# Design review: a minibinder for the Rubripirellula obstinata regulator of nucleoside diphosphate kinase

Target sequence: MLPDIITMNSTIELIDLDRDESETLTLVYPDEASSAEGKLSILSPLGSELLGRRVGESVTLHLLQRETRKRVQKVAFQPERVGAFNL

Starting design, 67 residues: DPEYKIRKFKLLLKLLKRLIERKKGNKKEIIELFFLAFETLKELPGDEKKKFKEKLMAFFFFFFKNN

The site on this regulator is made mostly of loops. The binder's first helix runs from target G52 and R53, across L51, T7 and M8, to Y29, while its second helix meets target P30, I42, L43 and S48. All structures and binding outcomes here are computed, not measured.

Mutations always refer to the binder, and each mutant is built from the best design so far.

## 1. Y4L, K8H, L11N

The takeaway for Y4L, K8H and L11N is that predicted binding deteriorates sharply. In the starting binder, Y4 and K8 hydrogen-bond to the backbone of target E49 and S48 respectively, and L11 rests against target T7 and L51. The mutant has no reliable pose, so the damage cannot be traced to any one of these first-helix positions.

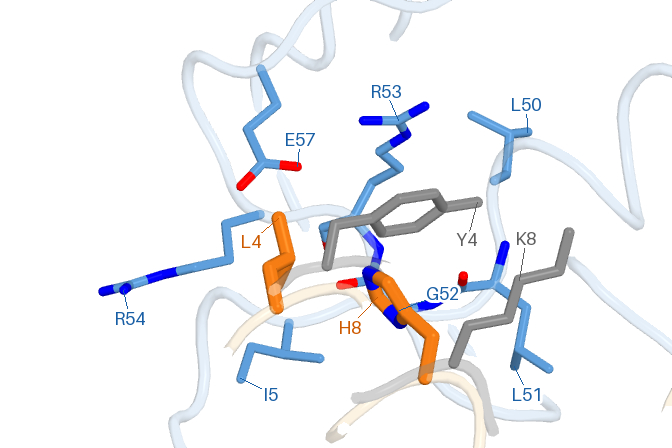
Y4L and K8H are laid onto the earlier pose, with old side chains in gray, new ones in orange and target residues, including L51, G52 and R53, in blue. Only one of the repeated predictions is pictured each time, with dashes for its possible hydrogen bonds; the text follows the consensus of the predictions, so the two can differ.

## 2. Y4Q, L11Y

The binder bearing Y4Q and L11Y is predicted to engage the target far less tightly than the starting design. Position 4 loses the ring that covers target G52 and R53, while position 11 gains a bulky one beside target T7 and L51. Either could spoil the fit, but no dependable complex emerges to show how.

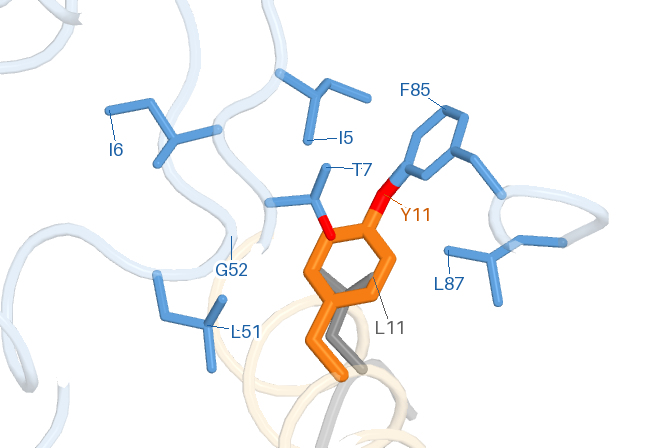
L11Y is shown with target I5, T7 and L51.

## 3. L11W, E29N

With L11W and E29N, predicted binding is greatly diminished. Binder W11 still meets target T7 and L51, and N29, on the second helix, keeps target P30 while adding a hydrogen bond to target D31. Binder Y4 also gains one, to the backbone of target L51. These contacts do not explain the loss, though tryptophan may fit less comfortably than leucine.

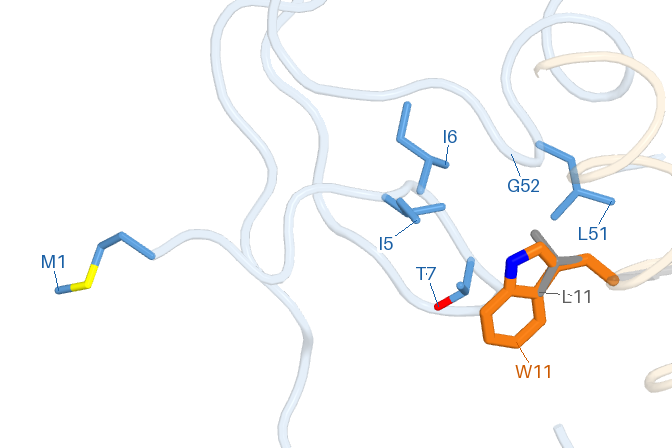
L11W is shown with target T7, L51 and G52.

## 4. R22M, E32I

R22M with E32I is flagged as looser in predicted binding than the starting design. Binder position 22 makes no lasting target contact before or after, and binder position 32 lies against target L43 either way. Isoleucine might seem the natural partner for a leucine, and the contacts leave the decline unexplained.

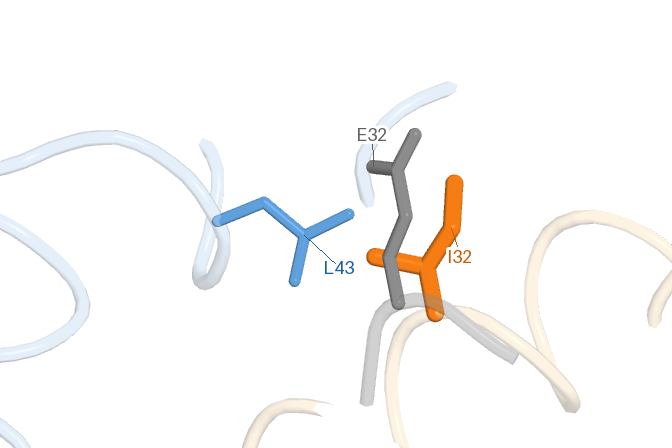
Binder mutation E32I is shown beside target L43.

## 5. Y4F, R18D

When Y4F and R18D are introduced, predicted binding holds steady. Binder F4 stays against target G52 and R53 but lacks tyrosine's hydrogen bond to the backbone of target E49. Farther along the first helix, D18 gives up arginine's contact with target L87. Neither lost interaction appears essential, but with no gain, the starting design stays.

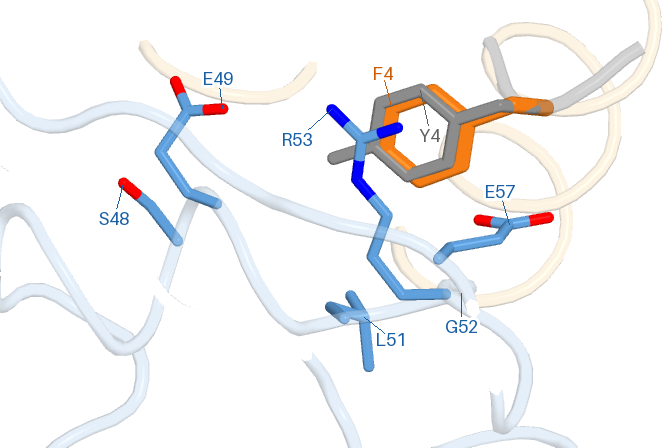
Y4F is shown with target E49, G52 and R53.

## 6. R7Y, K24L

For R7Y with K24L, the takeaway is a steep fall in predicted binding. Binder R7 forms a salt bridge with target E57 and a hydrogen bond to the backbone of target G52. Tyrosine makes neither, lying instead against target M1, L2 and I5. In the binder's loop, L24 finds target Y29, P30 and D31.

The binder also shifts, and its Y4 and K8 lose their original hydrogen bonds, although Y4 finds new ones. The added packing apparently fails to compensate, and either mutation could be responsible.

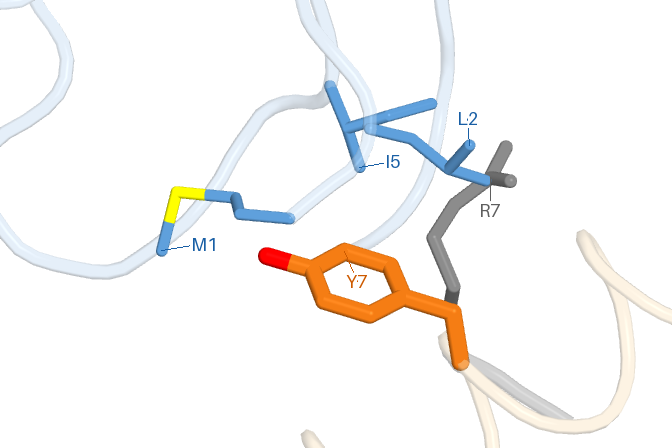
R7Y is shown with target M1, L2 and I5, the old binder laid onto the new pose.

## 7. R18V, K24L

The binder carrying R18V and K24L is expected to hold the target far less tightly, and it yields no trustworthy pose. Beforehand, binder R18 touches target L87 and K24 has no regular partner. Since mutant 5 tolerates losing the L87 contact, suspicion falls on K24L, shared with mutant 6, although valine's poor fit to helices could also matter.

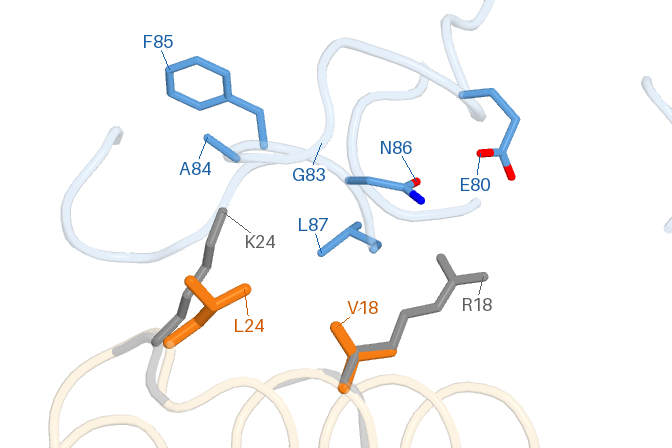
R18V and K24L are laid onto the earlier pose, with target F85, N86 and L87.

## 8. Y4R, L11T

In the mutant combining Y4R and L11T, computed binding is much diminished. A flexible, charged chain replaces the ring over target G52 and R53, and a short polar residue replaces the leucine on target T7 and L51. The new placement is too uncertain to read, but lost nonpolar packing is a plausible cause.

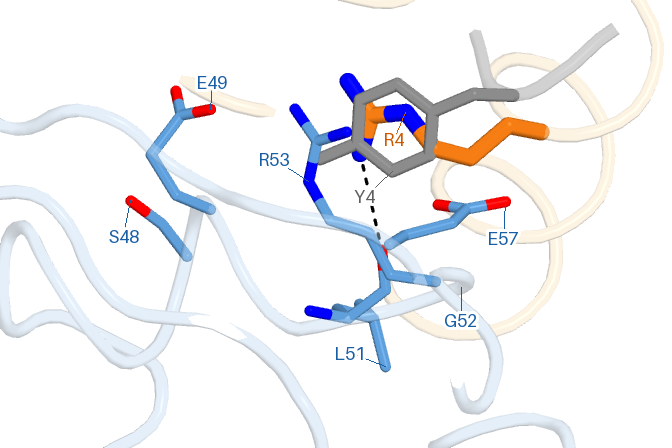
Y4R is shown with target G52, R53 and E57.

## 9. L11Y, L12Y

The prediction flags L11Y with L12Y as far looser than the starting design. Both binder leucines originally touch target L51, and two tyrosines may be too large or too polar for that spot. Without a credible pose this remains an inference, though every mutant so far that replaces binder L11 fares badly.

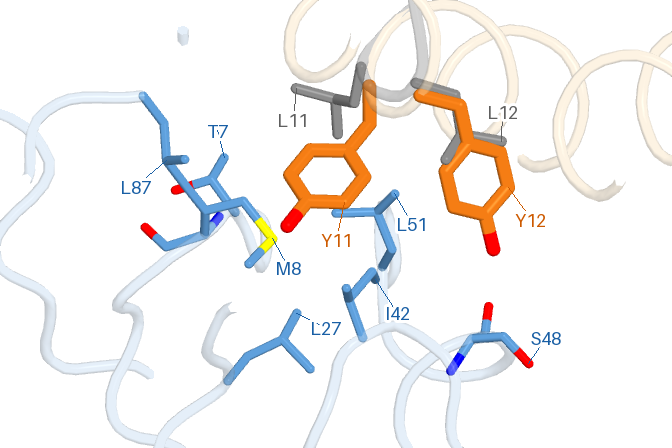
L11Y and L12Y are laid onto the earlier pose, with target T7, M8, I42 and L51.

## 10. Y4F, L19A, R22K

When Y4F, L19A and R22K enter the starting design, predicted binding improves. Binder F4 keeps target G52 and R53, A19 still reaches target Y29, and K22 has no lasting contact. Elsewhere, binder L15 gains target L51, binder R18 gains target Y29, and binder K24 forms a salt bridge with target E32. Binder D1 no longer sits near the like charge of target E57, and binder R7 stops packing against target R54.

A smaller residue at 19 may let the helix settle better, but no mutant isolates it. All three mutations are carried forward.

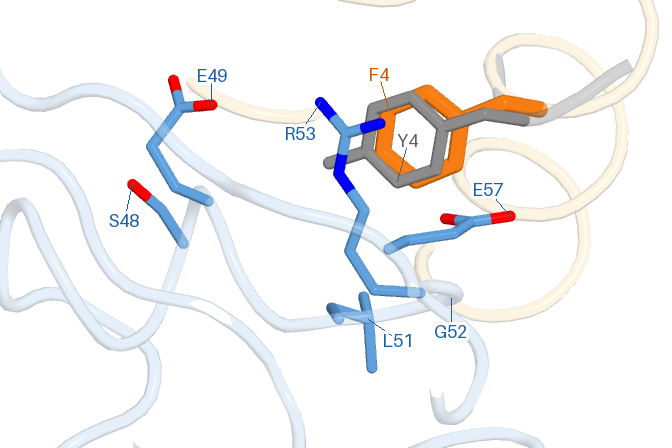
Y4F is shown with target E49, L51, G52 and R53.

## 11. L15W, R18Q

The takeaway for L15W and R18Q is that predicted binding deteriorates badly against the new best design. Binder L15 spans target M8, Y29 and L51, whereas W15 keeps only M8 and adds a hydrogen bond to target T7. Binder Q18 lets go of target Y29, and binder E29 loses target L43. The large indole probably suits this nonpolar patch poorly, though R18Q may contribute.

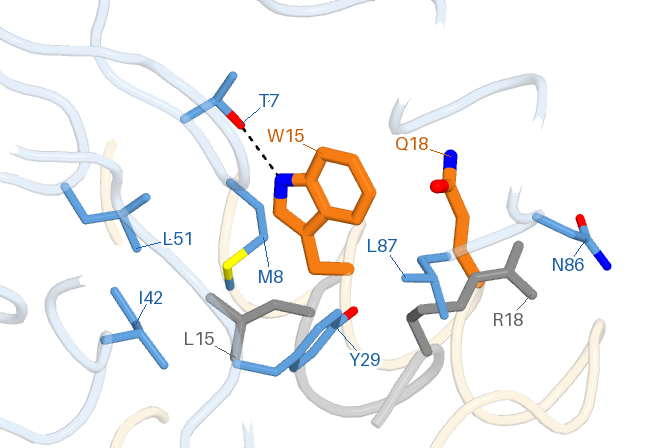
L15W and R18Q are shown with target T7, M8, Y29 and L51.

## 12. K14D, E29W, E32H

The binder bearing K14D, E29W and E32H is modelled as binding far less tightly than the best design so far. Binder position 14 remains without a steady partner, W29 trades target L43 for Y29 while keeping P30, and H32 stays on target L43. Binder R18 and A19 both lose target Y29, and the salt bridge from binder K24 disappears. The tryptophan may be crowding the first helix away from that tyrosine.

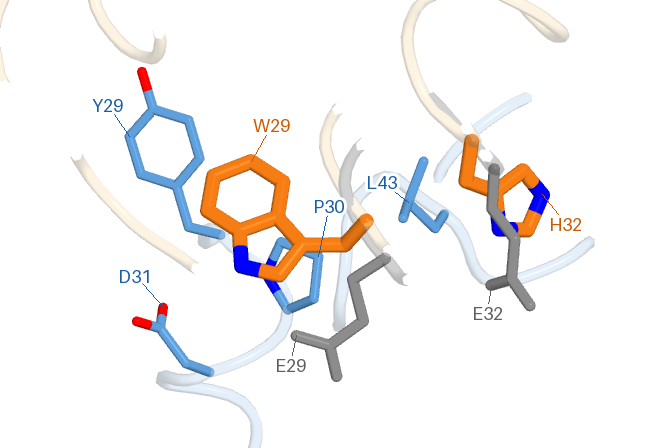
E29W and E32H are shown with target Y29, P30, D31 and L43.

## 13. R18T, G46E

With R18T and G46E, predicted binding is enhanced. Binder T18 leans on target Y29 as arginine does, and position 46, in the third helix, has no steady target contact in either form. The contacts therefore offer no clear explanation. Replacing glycine may stabilize that helix, and both mutations make the binder's net charge more negative, but their effects cannot be separated. Both are carried forward.

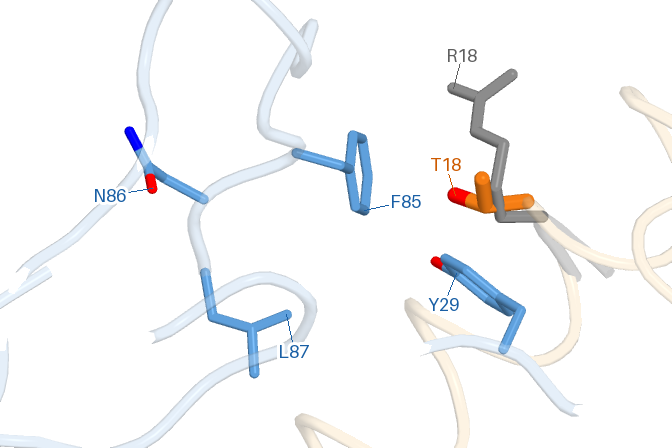
R18T is shown with target Y29, F85, N86 and L87.

## 14. K8N, L15F

K8N with L15F is flagged as much looser in predicted binding than the best design so far. Binder N8 keeps the hydrogen bond to the backbone of target S48 and adds one to that of L51. Binder F15 retains target M8, Y29 and L51 but exchanges I42 for T7. Meanwhile, binder L11 loses target T7 and binder L33 loses target I42, suggesting that the ring displaces its neighbours.

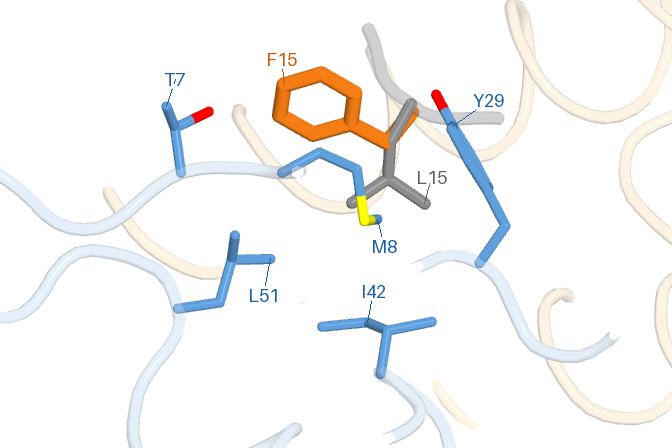
L15F is shown with target T7, M8, Y29, I42 and L51.

## 15. K14P, L15T, G25A

When K14P, L15T and G25A are introduced, computed binding holds steady. Binder T15 keeps target M8 and Y29 but no longer reaches I42 or L51, and P14 only grazes target Y29. In the binder's loop, A25 settles on target P30, while K24 gains packing and a backbone-to-backbone hydrogen bond with target D31.

These loop contacts may offset the smaller side chain at 15 and the usual cost of proline in a helix. The mutations are not kept.

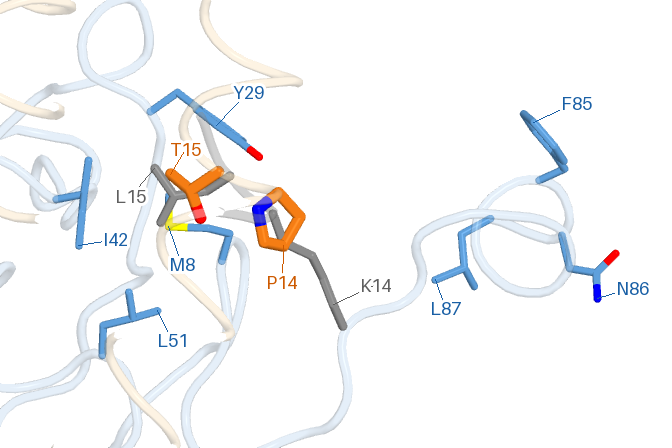
L15T and K14P are shown with target M8, Y29, I42 and L51.

## 16. F4N, L12V, K14N

For F4N, L12V and K14N, the takeaway is weaker predicted binding. Binder N4 leaves target G52 and R53 and merely brushes E57, V12 scarcely reaches target L51, and N14 has no steady partner. Binder L11 and L33 also lose target T7 and I42 respectively. Shortening two packing residues together probably loosens the fit.

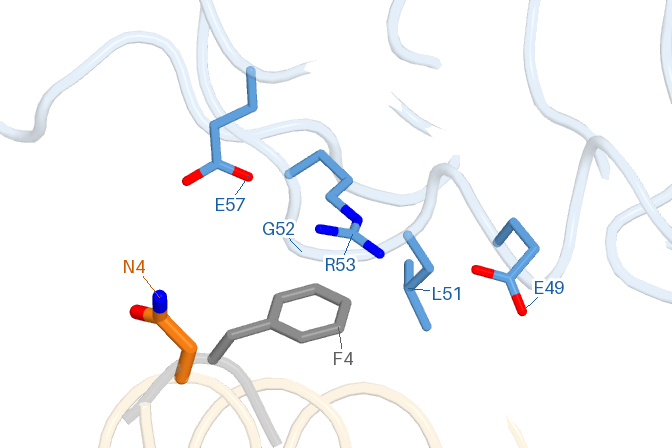
F4N is shown with target G52, R53 and E57.

## 17. K10Y, T18F, E29M

The binder with K10Y, T18F and E29M is predicted to engage the target far less tightly than the best design so far. Binder position 10 makes no lasting contact either way, and F18, despite its size, hardly meets target Y29. Binder M29 keeps target P30 but swaps L43 for Y29, while binder L15 loses target Y29 and I42. As in mutant 12, crowding around the target tyrosine is a possible cause.

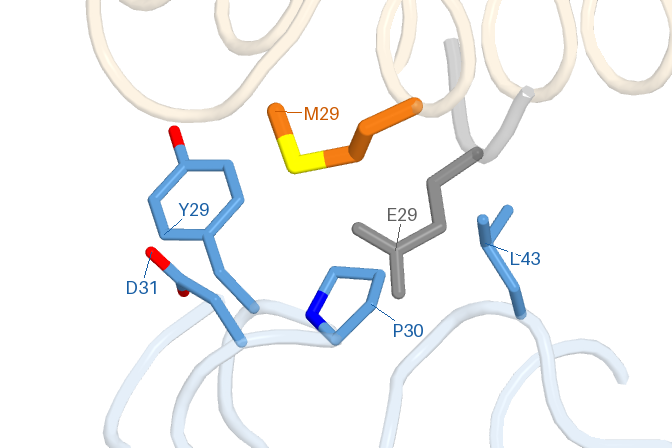
E29M is shown with target Y29, P30, D31 and L43.

## 18. T18H, A19I

In the T18H and A19I mutant, predicted binding is strongly diminished. Both binder positions still touch target Y29, but binder L15 loses target L51. The larger pair may prop the helix away from the surface, which would fit the appearance of that same L15 contact when position 19 shrinks in mutant 10.

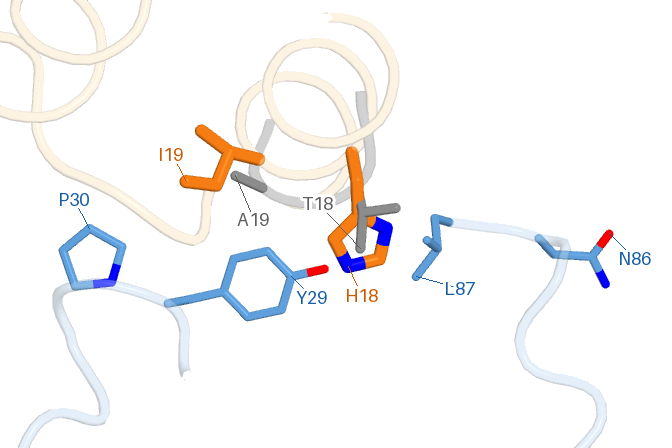
T18H and A19I are shown with target Y29 and P30.

## 19. L15M, E29I, E32L

The prediction flags L15M, E29I and E32L as far looser than the best design so far. Binder M15 retains only target M8, I29 leaves target P30 and L43 for Y29 and L87, and L32 spreads from target L43 onto Y29 and P30. The binder shifts, and its T18, A19 and K24 all lose target Y29.

A more hydrophobic second helix may draw the binder into a poorer position. New contacts, including a salt bridge from binder D1 to target R53, apparently do not make up for it.

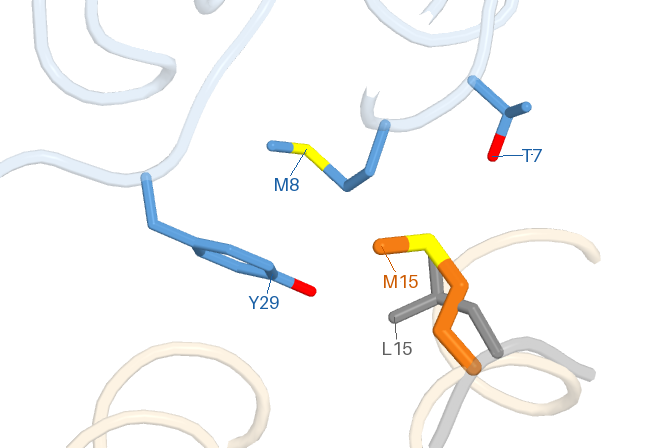
L15M is shown with target T7, M8 and Y29, the old binder laid onto the new pose.

## The final design

The best design overall is mutant 13, which carries Y4F, R18T, L19A, R22K and G46E. It is predicted to bind far better than the start, with a confidently modelled interface.

Final sequence: DPEFKIRKFKLLLKLLKTAIEKKKGNKKEIIELFFLAFETLKELPEDEKKKFKEKLMAFFFFFFKNN

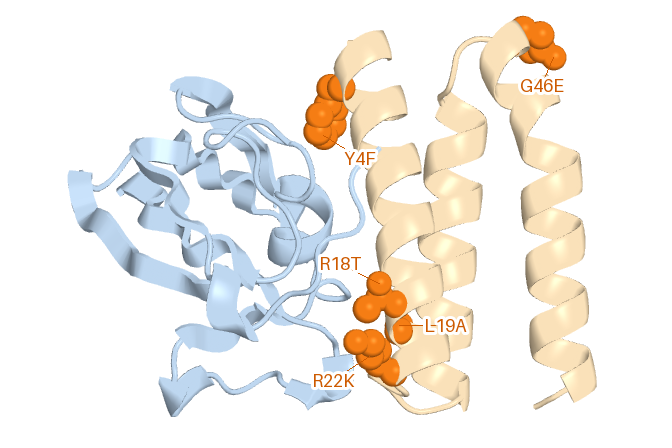
The whole final complex is shown with the target in pale blue, the binder in pale orange and the side chains that differ from the start as orange spheres.

## What this target wants from a binder

The predictions favor a first helix with an aromatic ring at position 4 over target G52 and R53, where phenylalanine suffices, and leucines at 11 and 12 against target L51. Every mutant replacing binder L11 fares far worse. Binder R7 and K8 hydrogen-bond to the target backbone and are worth retaining. Because all mutants combine changes, these preferences by position are inferences.

At binder position 15, leucine joins target M8, Y29, I42 and L51. Threonine is tolerated alongside new loop contacts, whereas tryptophan, phenylalanine and methionine all accompany large predicted losses. Beside target Y29, the favored pair is small: threonine at binder position 18 and alanine at 19.

Beyond the first helix, the predictions favor keeping binder K24, which pairs with target E32, and the binder's own E29 and E32 along target P30 and L43. Binder L33 and L36 complete the packing on target I42, L43 and S48 but remain untested. The changes to avoid are added bulk in the middle of the interface, crowding around target Y29, and hydrophobic replacements for the charged residues at binder positions 24, 29 and 32.